Fitting a nanobody to a cytochrome c domain

A site made of both loops and helices poses a mixed chemical problem. Its nonpolar side chains favor burial, but the amides, charges and backbone groups beside them are costly to strip of water unless they gain new hydrogen-bonding partners. A binder has to satisfy both kinds of group without crowding either. Here the binder is a nanobody (VHH), and the target is a cytochrome c domain-containing protein from Hyphomicrobiales. Binding has not been measured; every structure and effect described comes from a model that predicts structures.

Target sequence: MRIKAVFASLALGSALVAGSAAMAAEGPYTQAQLDKGKSEYNGACRQCHAKEGAGALGPALKGDAFLKVFGGKPVAELRDYIHTNMPQNAPGSLTEDQLNVLTAYILSLNGFTPGQTEMSADSAKGAQLTP

Starting nanobody: EVQLVESGGGLVQPGGSLTLSCAASGSISNFYSIAWYRQAPGKKRELVAGITHGGKIVYMDSVKGRFTISRDNAKNSVYLQMNSLRAEDTAVYYCTATVPNPRTGLPKAYWGQGTLVTVSS

Predicted complex (target, then binder):
């Protein structure tokens, strides 16, 4: 009589998926707004603020210098600033939709992720720019 | 409270040269950037050239190789050397500065009055 060694091959499920909880801030914007915002930014804003908001003639739209100005404040302060002051050659010319999607894109450069709330004048007032 | 005064505009023939100057009312050493825009009749105001606080320079494609921007922090001045001028360079040229609010860091743009450049035979 041969003694069968009983090693049940446990199929290791993807147990490595239990990653550390990342503290990503959900932004008040949708994926659709983010996608359109990236397109609008590259068409109209990139010449002054550079690729991915790195900054050139205009200041950086991400990182410590940006967050020193806008961090810890309502998202509406950023959205209103863009409305009043941008683009520099035609201030106040952006539509509500452009303001919404551009604000969403800039938030995404600062560690926010899309969610189910659409960016709007109202949702910007109810959200803090705290990544 | 930042004042910018342009000078050096005038009438030139095609192929000619002009130097525009922009004098600021105070130190420019902490400005984010200083730039030249131009506006031709019936057209939108467009960026021509700019220089950042760190000395990075940007030109629009149509002026590259013909225009040179420079900065003199000791004189609080920015210059635009314009060579090989063409009829399409005819415009009012504006100096603008992007300046941080000293309390908040919030950027604000300041504009000069403009100087007319006319390129005509």
């Amino acid at each position: 009589m041969r003694i069968k060694a009983v090693f049940a091959s446990l199929a290791l499920g993807s147990a490595l998926v239990a990653g550390s909880a990342a503290m990503a801030a959900e932004g008040p914007y949708t994926q659709a707004q983010l996608d359109k915002g990236k397109s609008e930014y590259n068409g109209a804003c990139r010449q002054c603020h550079a690729k991915e908001g790195a900054g050139a003639l205009g200041p950086a739209l991400k990182g410590d210098a940006f967050l020193k100005v806008f961090g810890g404040k309502p998202v509406a302060e950023l959205r209103d600033y863009i409305h009043t002051n941008m683009p520099q050659n035609a201030p106040g010319s952006l539509t509500e939709d452009q303001l919404n999607v551009l604000t969403a894109y800039i938030l995404s450069l600062n560690g926010f992720t899309p969610g189910q709330t659409e960016m709007s004048a109202d949702s910007a007032k109810g959200a803090q720019l705290t990544p | 409270e930042v004042q910018l005064v342009e000078s050096g505009g005038g009438l030139v023939q095609p192929g000619g040269s002009l130097t525009l100057s922009c004098a600021a009312s105070g130190s420019i050493s902490n400005f984010y950037s200083i730039a030249w825009y131009r506006q031709a009749p019936g057209k939108k105001r467009e960026l021509v050239a700019g220089i950042t606080h760190g000395g990075k320079i940007v030109y629009m494609d149509s002026v590259k190789g013909r225009f040179t921007i420079s900065r003199d922090n000791a004189k609080n001045s920015v210059y635009l050397q314009m060579n090989s001028l063409r009829a399409e360079d005819t415009a009012v040229y504006y100096c603008t500065a992007t300046v941080p609010n000293p309390r908040t860091g919030l950027p604000k743009a300041y504009w000069g009055q403009g100087t007319l450049v006319t390129v005509s035979s």

Residues are numbered sequentially along each chain, not by an antibody scheme. The target's loops present Gly55, Ala56, Leu57, Gly58, Pro59, Gln88 and Asn89, and its helices present Gln47, Cys48, Val69, Phe70, Glu77 and Tyr81.

The starting nanobody uses its framework as well as its three variable loops, the CDRs. Its Ser33, Leu47, Thr52 and Val58 gather around target Leu57. Its Tyr37, Thr96 and Thr98 hydrogen-bond to target Gln88, while Leu106 and Pro107 of CDR3 cover target Pro59, Val69, Phe70 and Tyr81. This design is the first running best, and each step is made from the running best and compared with it.

Step 1. Leu106Lys is computed to be favorable. The leucine in CDR3 lies against target Val69, Phe70 and Tyr81. Lysine preserves those contacts and also reaches target Glu77, with which it forms a salt bridge. A polar side chain may suit the edge of this patch better than a purely nonpolar one, although the result does not show how much the charge itself contributes. Elsewhere, binder Thr96 loses its hydrogen bond to target Gln88. Lys106 is carried forward.

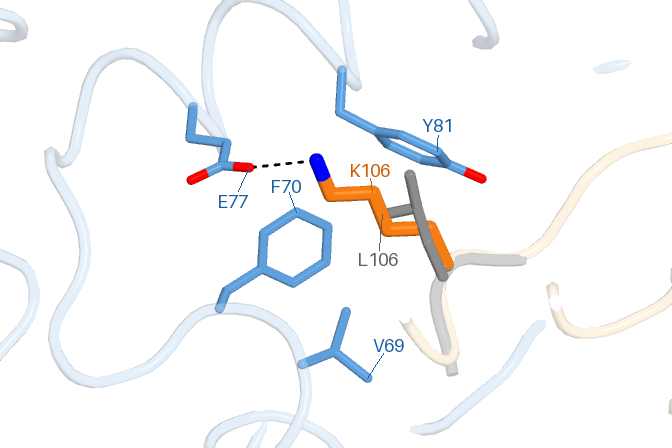
Leu106Lys, with the old side chain in gray, the new one in orange, and target Val69, Phe70, Glu77 and Tyr81 in blue. Each close-up shows one of several predicted models, with close polar atoms joined by dashes; a bond that most other predictions lack is treated as absent in the text.

Step 2. With Thr96Arg + Thr104Ile, predicted affinity decreases sharply. Thr96 in CDR3 now only grazes target Gln88, whereas arginine hydrogen-bonds to it. At position 104, a faint contact with target Val69 gives way to no lasting contact. Meanwhile, binder Lys106, Pro107 and Trp111 lose their packing against target Glu77, Tyr81 and Gln88, respectively. The pair appears to disturb the seating of CDR3, but neither replacement can be blamed alone. Both are dropped.

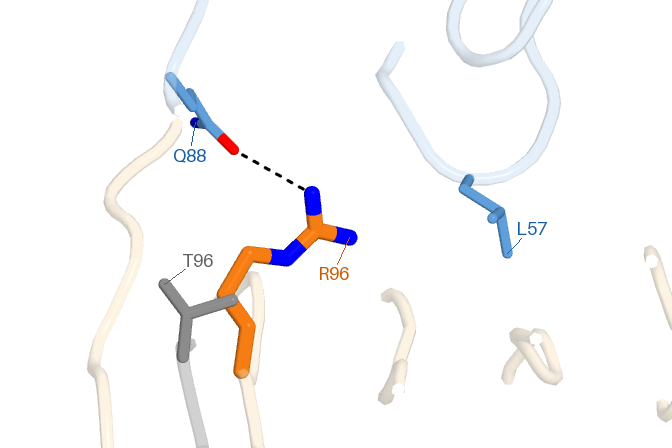
Thr96Arg beside target Leu57 and Gln88.

Step 3. Gly50Ala is predicted to be strongly deleterious. Gly50, in CDR2, is just within reach of target Leu57. With alanine there, the model gives no reliable arrangement of the complex, so the new contacts cannot be read. So large a response to a methyl group suggests that the position needs either empty space or a backbone conformation that favors glycine. The running best is unchanged.

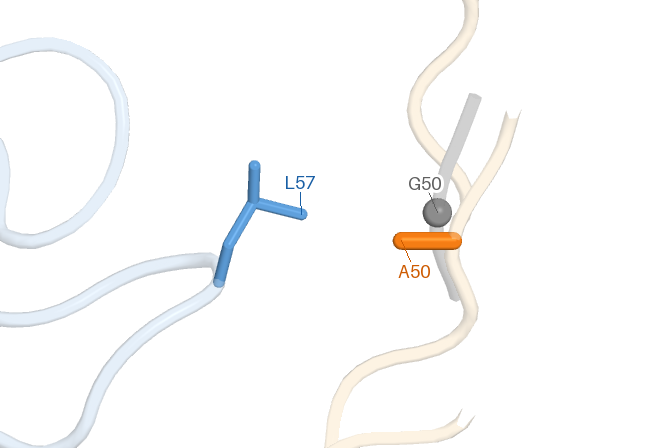
Gly50Ala near target Leu57.

Step 4. Thr96His is expected to hurt considerably. Unlike the threonine, histidine both rests against target Gln88 and hydrogen-bonds to it. However, binder Tyr37 loses its own bond to that glutamine. Arginine and histidine at position 96 have now each gained a bond in a design that loses established contacts, which suggests that a large side chain here displaces other partners of Gln88. Thr96 stays.

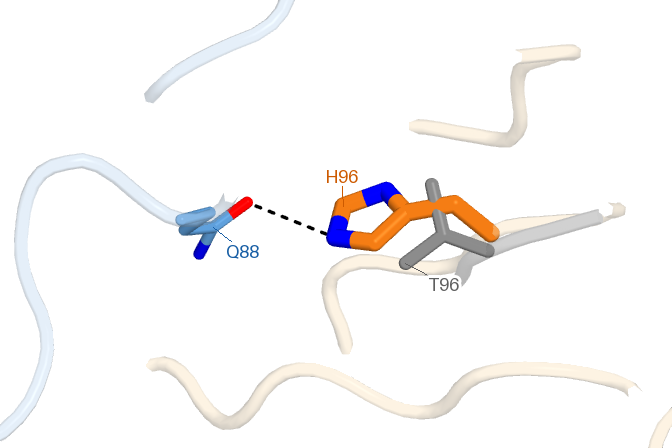
Thr96His with target Gln88.

Step 5. Phe31Ile + Pro107Phe is predicted to be beneficial. Position 31 in CDR1 has no persistent contact with the target before or after. Phe107, like the proline, lies on target Pro59 and makes a backbone hydrogen bond to target Tyr81, but it no longer packs against that tyrosine. Farther away, binder Met60 comes into contact with target Gln47. These contacts do not clearly explain the gain or say which replacement supplies it. Both enter the running best.

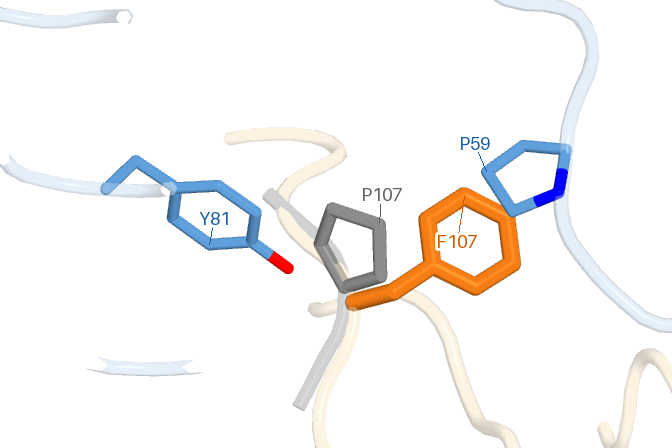
Pro107Phe alongside target Pro59 and Tyr81.

Step 6. Ile51Trp + Thr98Gln is computed to be highly unfavorable. Position 51 in CDR2 hardly meets target Leu57 with either side chain. In CDR3, Thr98 hydrogen-bonds to target Gln88, but the longer glutamine only brushes Gln88 and Leu57. The bonds from binder Tyr32 to the backbone of target Ala56 and from binder Tyr37 to Gln88 also disappear, as does the Met60 contact, although binder Thr52 gains contact with Ala56. Added bulk at either position may push the polar groups out of alignment. Neither replacement is kept.

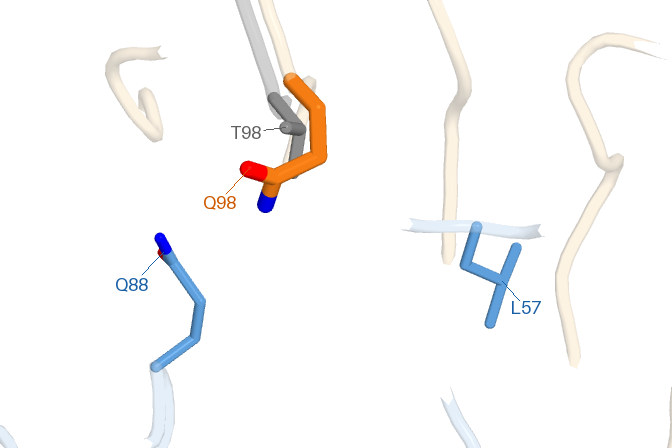
Thr98Gln with target Leu57 and Gln88.

Step 7. Tyr32Asn + Thr98Asp brings a large decrease in predicted affinity. Tyr32 in CDR1 spreads over target Leu57, Gly58 and Pro59 and bonds to the backbone of Ala56. Asparagine gives up all of this for a bond to the Leu57 backbone. Asp98 retains the hydrogen bond to target Gln88, and binder Met60 again leaves target Gln47. Loss of the ring and the cost of desolvating a carboxylate against a neutral partner are both plausible causes. The running best stands.

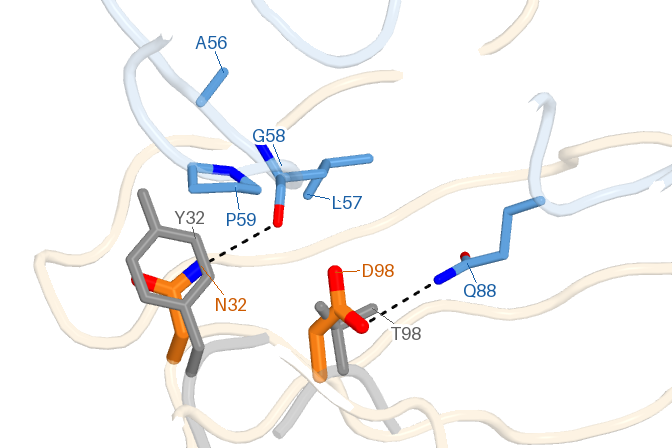
Tyr32Asn + Thr98Asp with target Ala56, Leu57, Gly58, Pro59 and Gln88.

Step 8. With Ala35Ile + Thr98Asn, predicted affinity increases. Ala35 in CDR1 scarcely reaches target Leu57, whereas isoleucine packs against it. Asn98 preserves the hydrogen bond to target Gln88. The gain comes even though binder Tyr32, Leu47 and Met60 lose contact with target Pro59, Leu57 and Gln47, respectively. A closer nonpolar fit around Leu57 is a reasonable inference, but the asparagine may contribute too. The pair is carried forward.

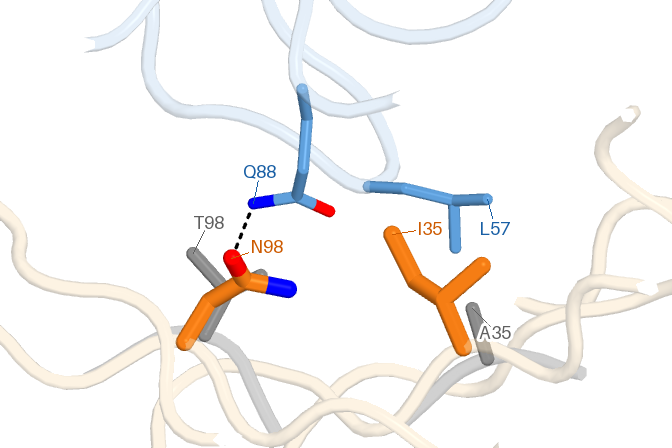
Ala35Ile + Thr98Asn beside target Leu57 and Gln88.

Step 9. Gly50His is predicted to be very harmful. Histidine makes a fuller contact with target Leu57 than glycine does, but binder Val58 loses its place on that leucine. Binder Lys56 and Arg45 also stop packing against target Ala56 and Asn89. Together with the alanine result, this suggests that a side chain at position 50 intrudes on space the interface needs. Glycine is retained.

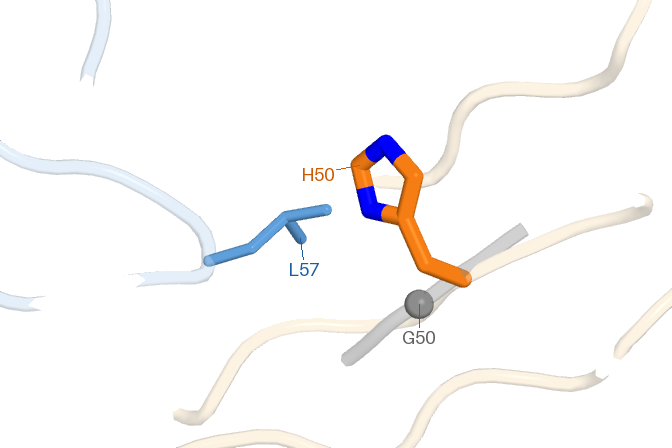
Gly50His next to target Leu57.

Step 10. Tyr32Arg + Gly50Thr is expected to hurt badly. The pair removes the ring that covers target Leu57 and Gly58 and adds a branched side chain close to Leu57. The complex cannot be modelled with confidence, so there are no new contacts to interpret. The outcome agrees with the other replacements of Gly50, though arginine may do damage of its own. Both are discarded.

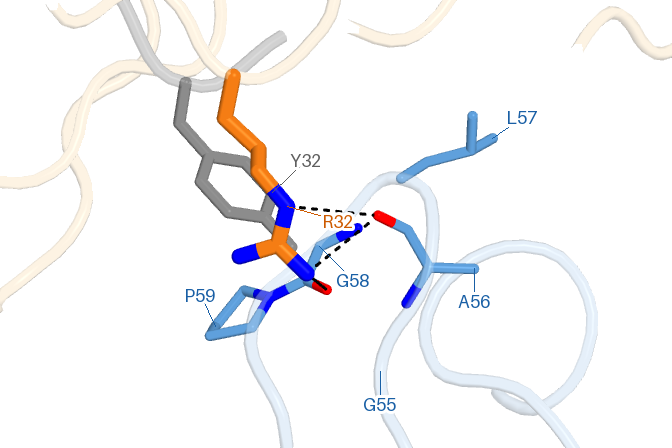
Tyr32Arg with target Gly55, Ala56, Leu57, Gly58 and Pro59.

Step 11. Val58Leu + Lys106Ser is predicted to be neutral. Leucine at binder position 58 touches target Leu57 as valine does. Serine loses the salt bridge to target Glu77 and keeps only slight contact with Val69 and Tyr81. Binder Tyr32, meanwhile, gains a bond to the backbone of target Gly58 and contact with Pro59. Either the lysine's contacts are worth less than they appear, or the other changes offset their loss. The running best keeps Val58 and Lys106.

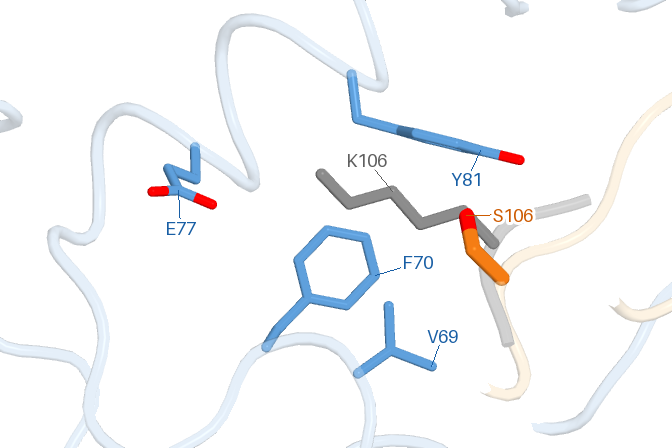
Lys106Ser with target Val69, Phe70, Glu77 and Tyr81.

Step 12. Ile51Asn + Phe107Leu leaves predicted affinity about the same. Position 51 remains at the margin of target Leu57. Leu107 keeps both the contact with target Pro59 and the backbone bond to target Tyr81, so an aromatic ring seems unnecessary here. Binder Tyr32 makes the same gains as in step 11 and binder Leu47 returns to Leu57, while binder Arg45 loses its packing against target Asn89. The pair is not adopted.

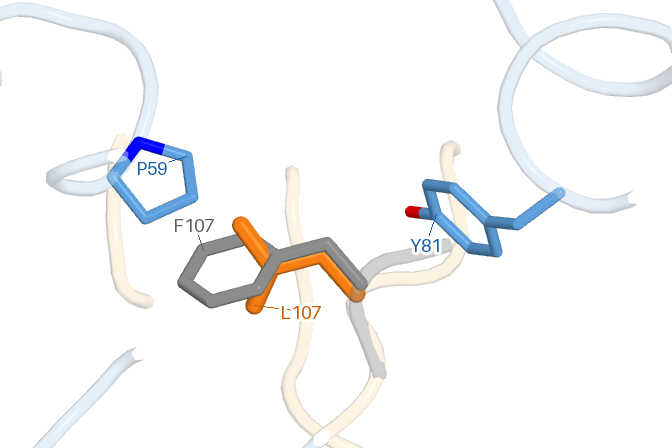
Phe107Leu beside target Pro59 and Tyr81.

Step 13. Tyr32Phe is predicted to be harmless, but no help. Removing the hydroxyl removes the hydrogen bond to the backbone of target Ala56, yet the ring stays on Leu57 and Gly58 and now meets Pro59. This single replacement suggests that the ring matters more than its hydroxyl, a reading consistent with the paired replacements in steps 7 and 10. Tyr32 remains.

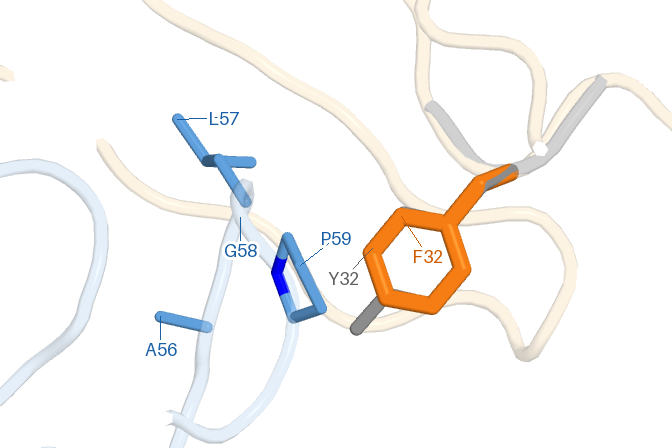
Tyr32Phe with target Ala56, Leu57, Gly58 and Pro59.

Step 14. Ile34Thr + Phe107Tyr is computed to make little difference. Neither side chain at position 34 engages the target steadily. Tyr107 repeats the contact with target Pro59 and the bond to target Tyr81. Because that bond uses the binder's backbone, it can survive changes of side chain, which may explain the tolerance at this position. Neither replacement is carried forward.

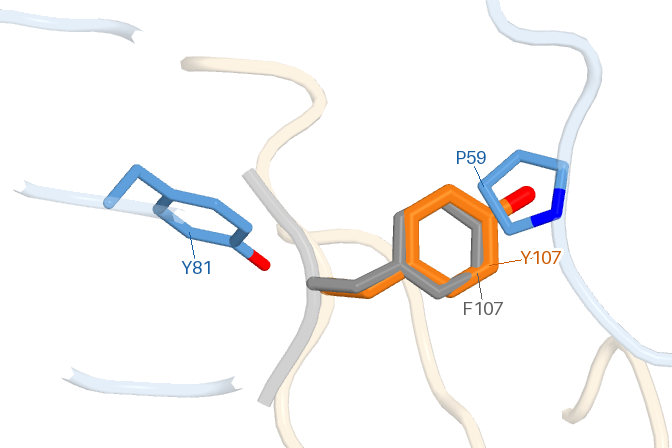
Phe107Tyr near target Pro59 and Tyr81.

Step 15. Thr52Ile is expected neither to help nor to hurt. Threonine in CDR2 touches target Leu57, and isoleucine extends to Ala56 as well, while binder Lys56 loses its contact with Ala56. Binder Tyr32 and Leu47 gain the contacts seen in step 12. Additional contacts thus need not mean higher predicted affinity, and here they partly replace an existing one. The running best keeps Thr52.

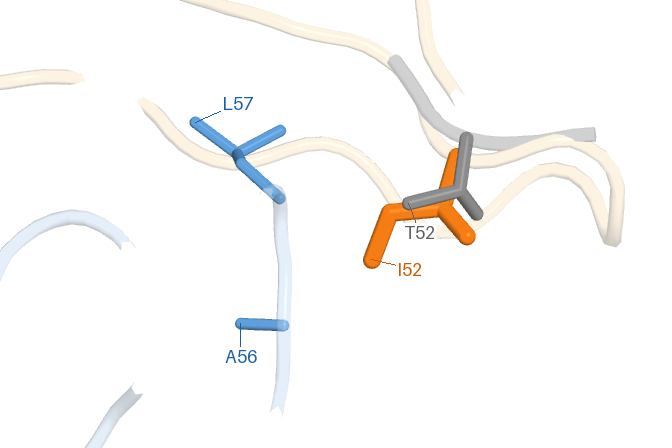
Thr52Ile with target Ala56 and Leu57.

Step 16. Ser33Arg + Gly105Tyr is computed to be strongly unfavorable. Arg33, like serine, touches target Leu57 and bonds to its backbone, and position 105 still only skims target Val69. The visible loss is next door, where binder Tyr32 gives up its bond to target Ala56 and its packing against Leu57 and Gly58. Crowding by arginine is plausible, but an effect of Tyr105 on the shape of CDR3 cannot be excluded. Both are dropped.

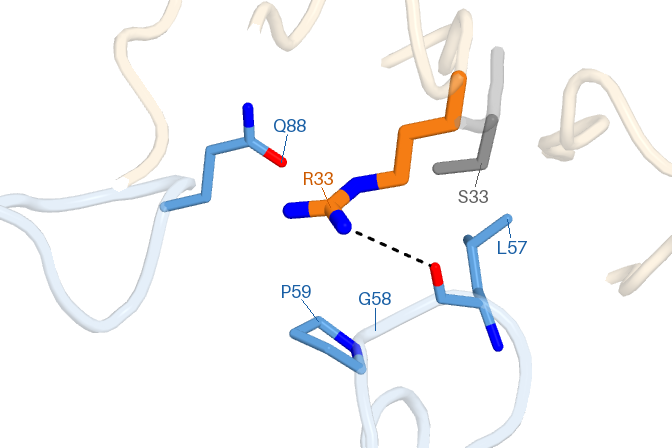
Ser33Arg with target Leu57, Gly58, Pro59 and Gln88.

The best design overall is the one from step 8, which carries Phe31Ile + Ala35Ile + Thr98Asn + Leu106Lys + Pro107Phe. It is computed to be far more favorable than the start, and its interface is modelled with confidence.

Final nanobody: EVQLVESGGGLVQPGGSLTLSCAASGSISNIYSIIWYRQAPGKKRELVAGITHGGKIVYMDSVKGRFTISRDNAKNSVYLQMNSLRAEDTAVYYCTANVPNPRTGKFKAYWGQGTLVTVSS

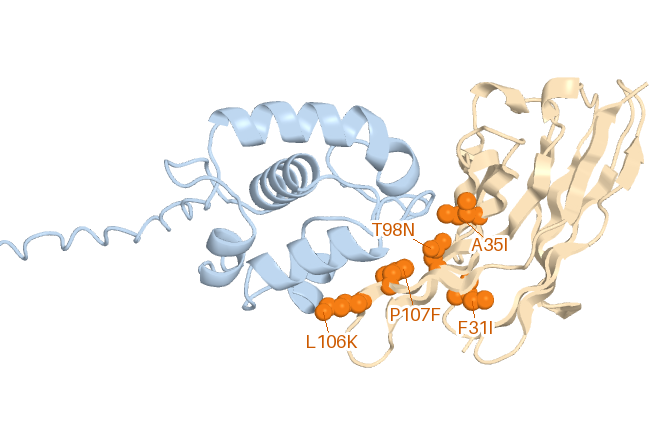
The whole final complex, with the target in pale blue, the binder in pale orange, and the side chains that differ from the start as orange spheres.

The predictions favor a binder that encloses target Leu57 without crowding it. On the nanobody, this means an aromatic ring at 32, a small serine at 33, aliphatic side chains at 35 and 58, threonine or isoleucine at 52, and glycine at 50. For target Gln88 and Asn89, they favor the framework residues Tyr37, Arg45 and Trp111, with a compact, neutral hydrogen-bonding partner at 98. Lysine at 106 complements target Glu77 and its nonpolar neighbors, although serine is tolerated alongside Val58Leu. Position 107 accepts phenylalanine, leucine or tyrosine over target Pro59 while its backbone bonds to target Tyr81.

The clearest things to avoid are a side chain at 50 and a bulky one at 96. Evidence from pairs also argues, less directly, against losing the ring at 32, arginine at 33, and glutamine or aspartate at 98. At this site, the predictions favor side chains that fit among the existing partners of target Leu57 and Gln88 and leave them room.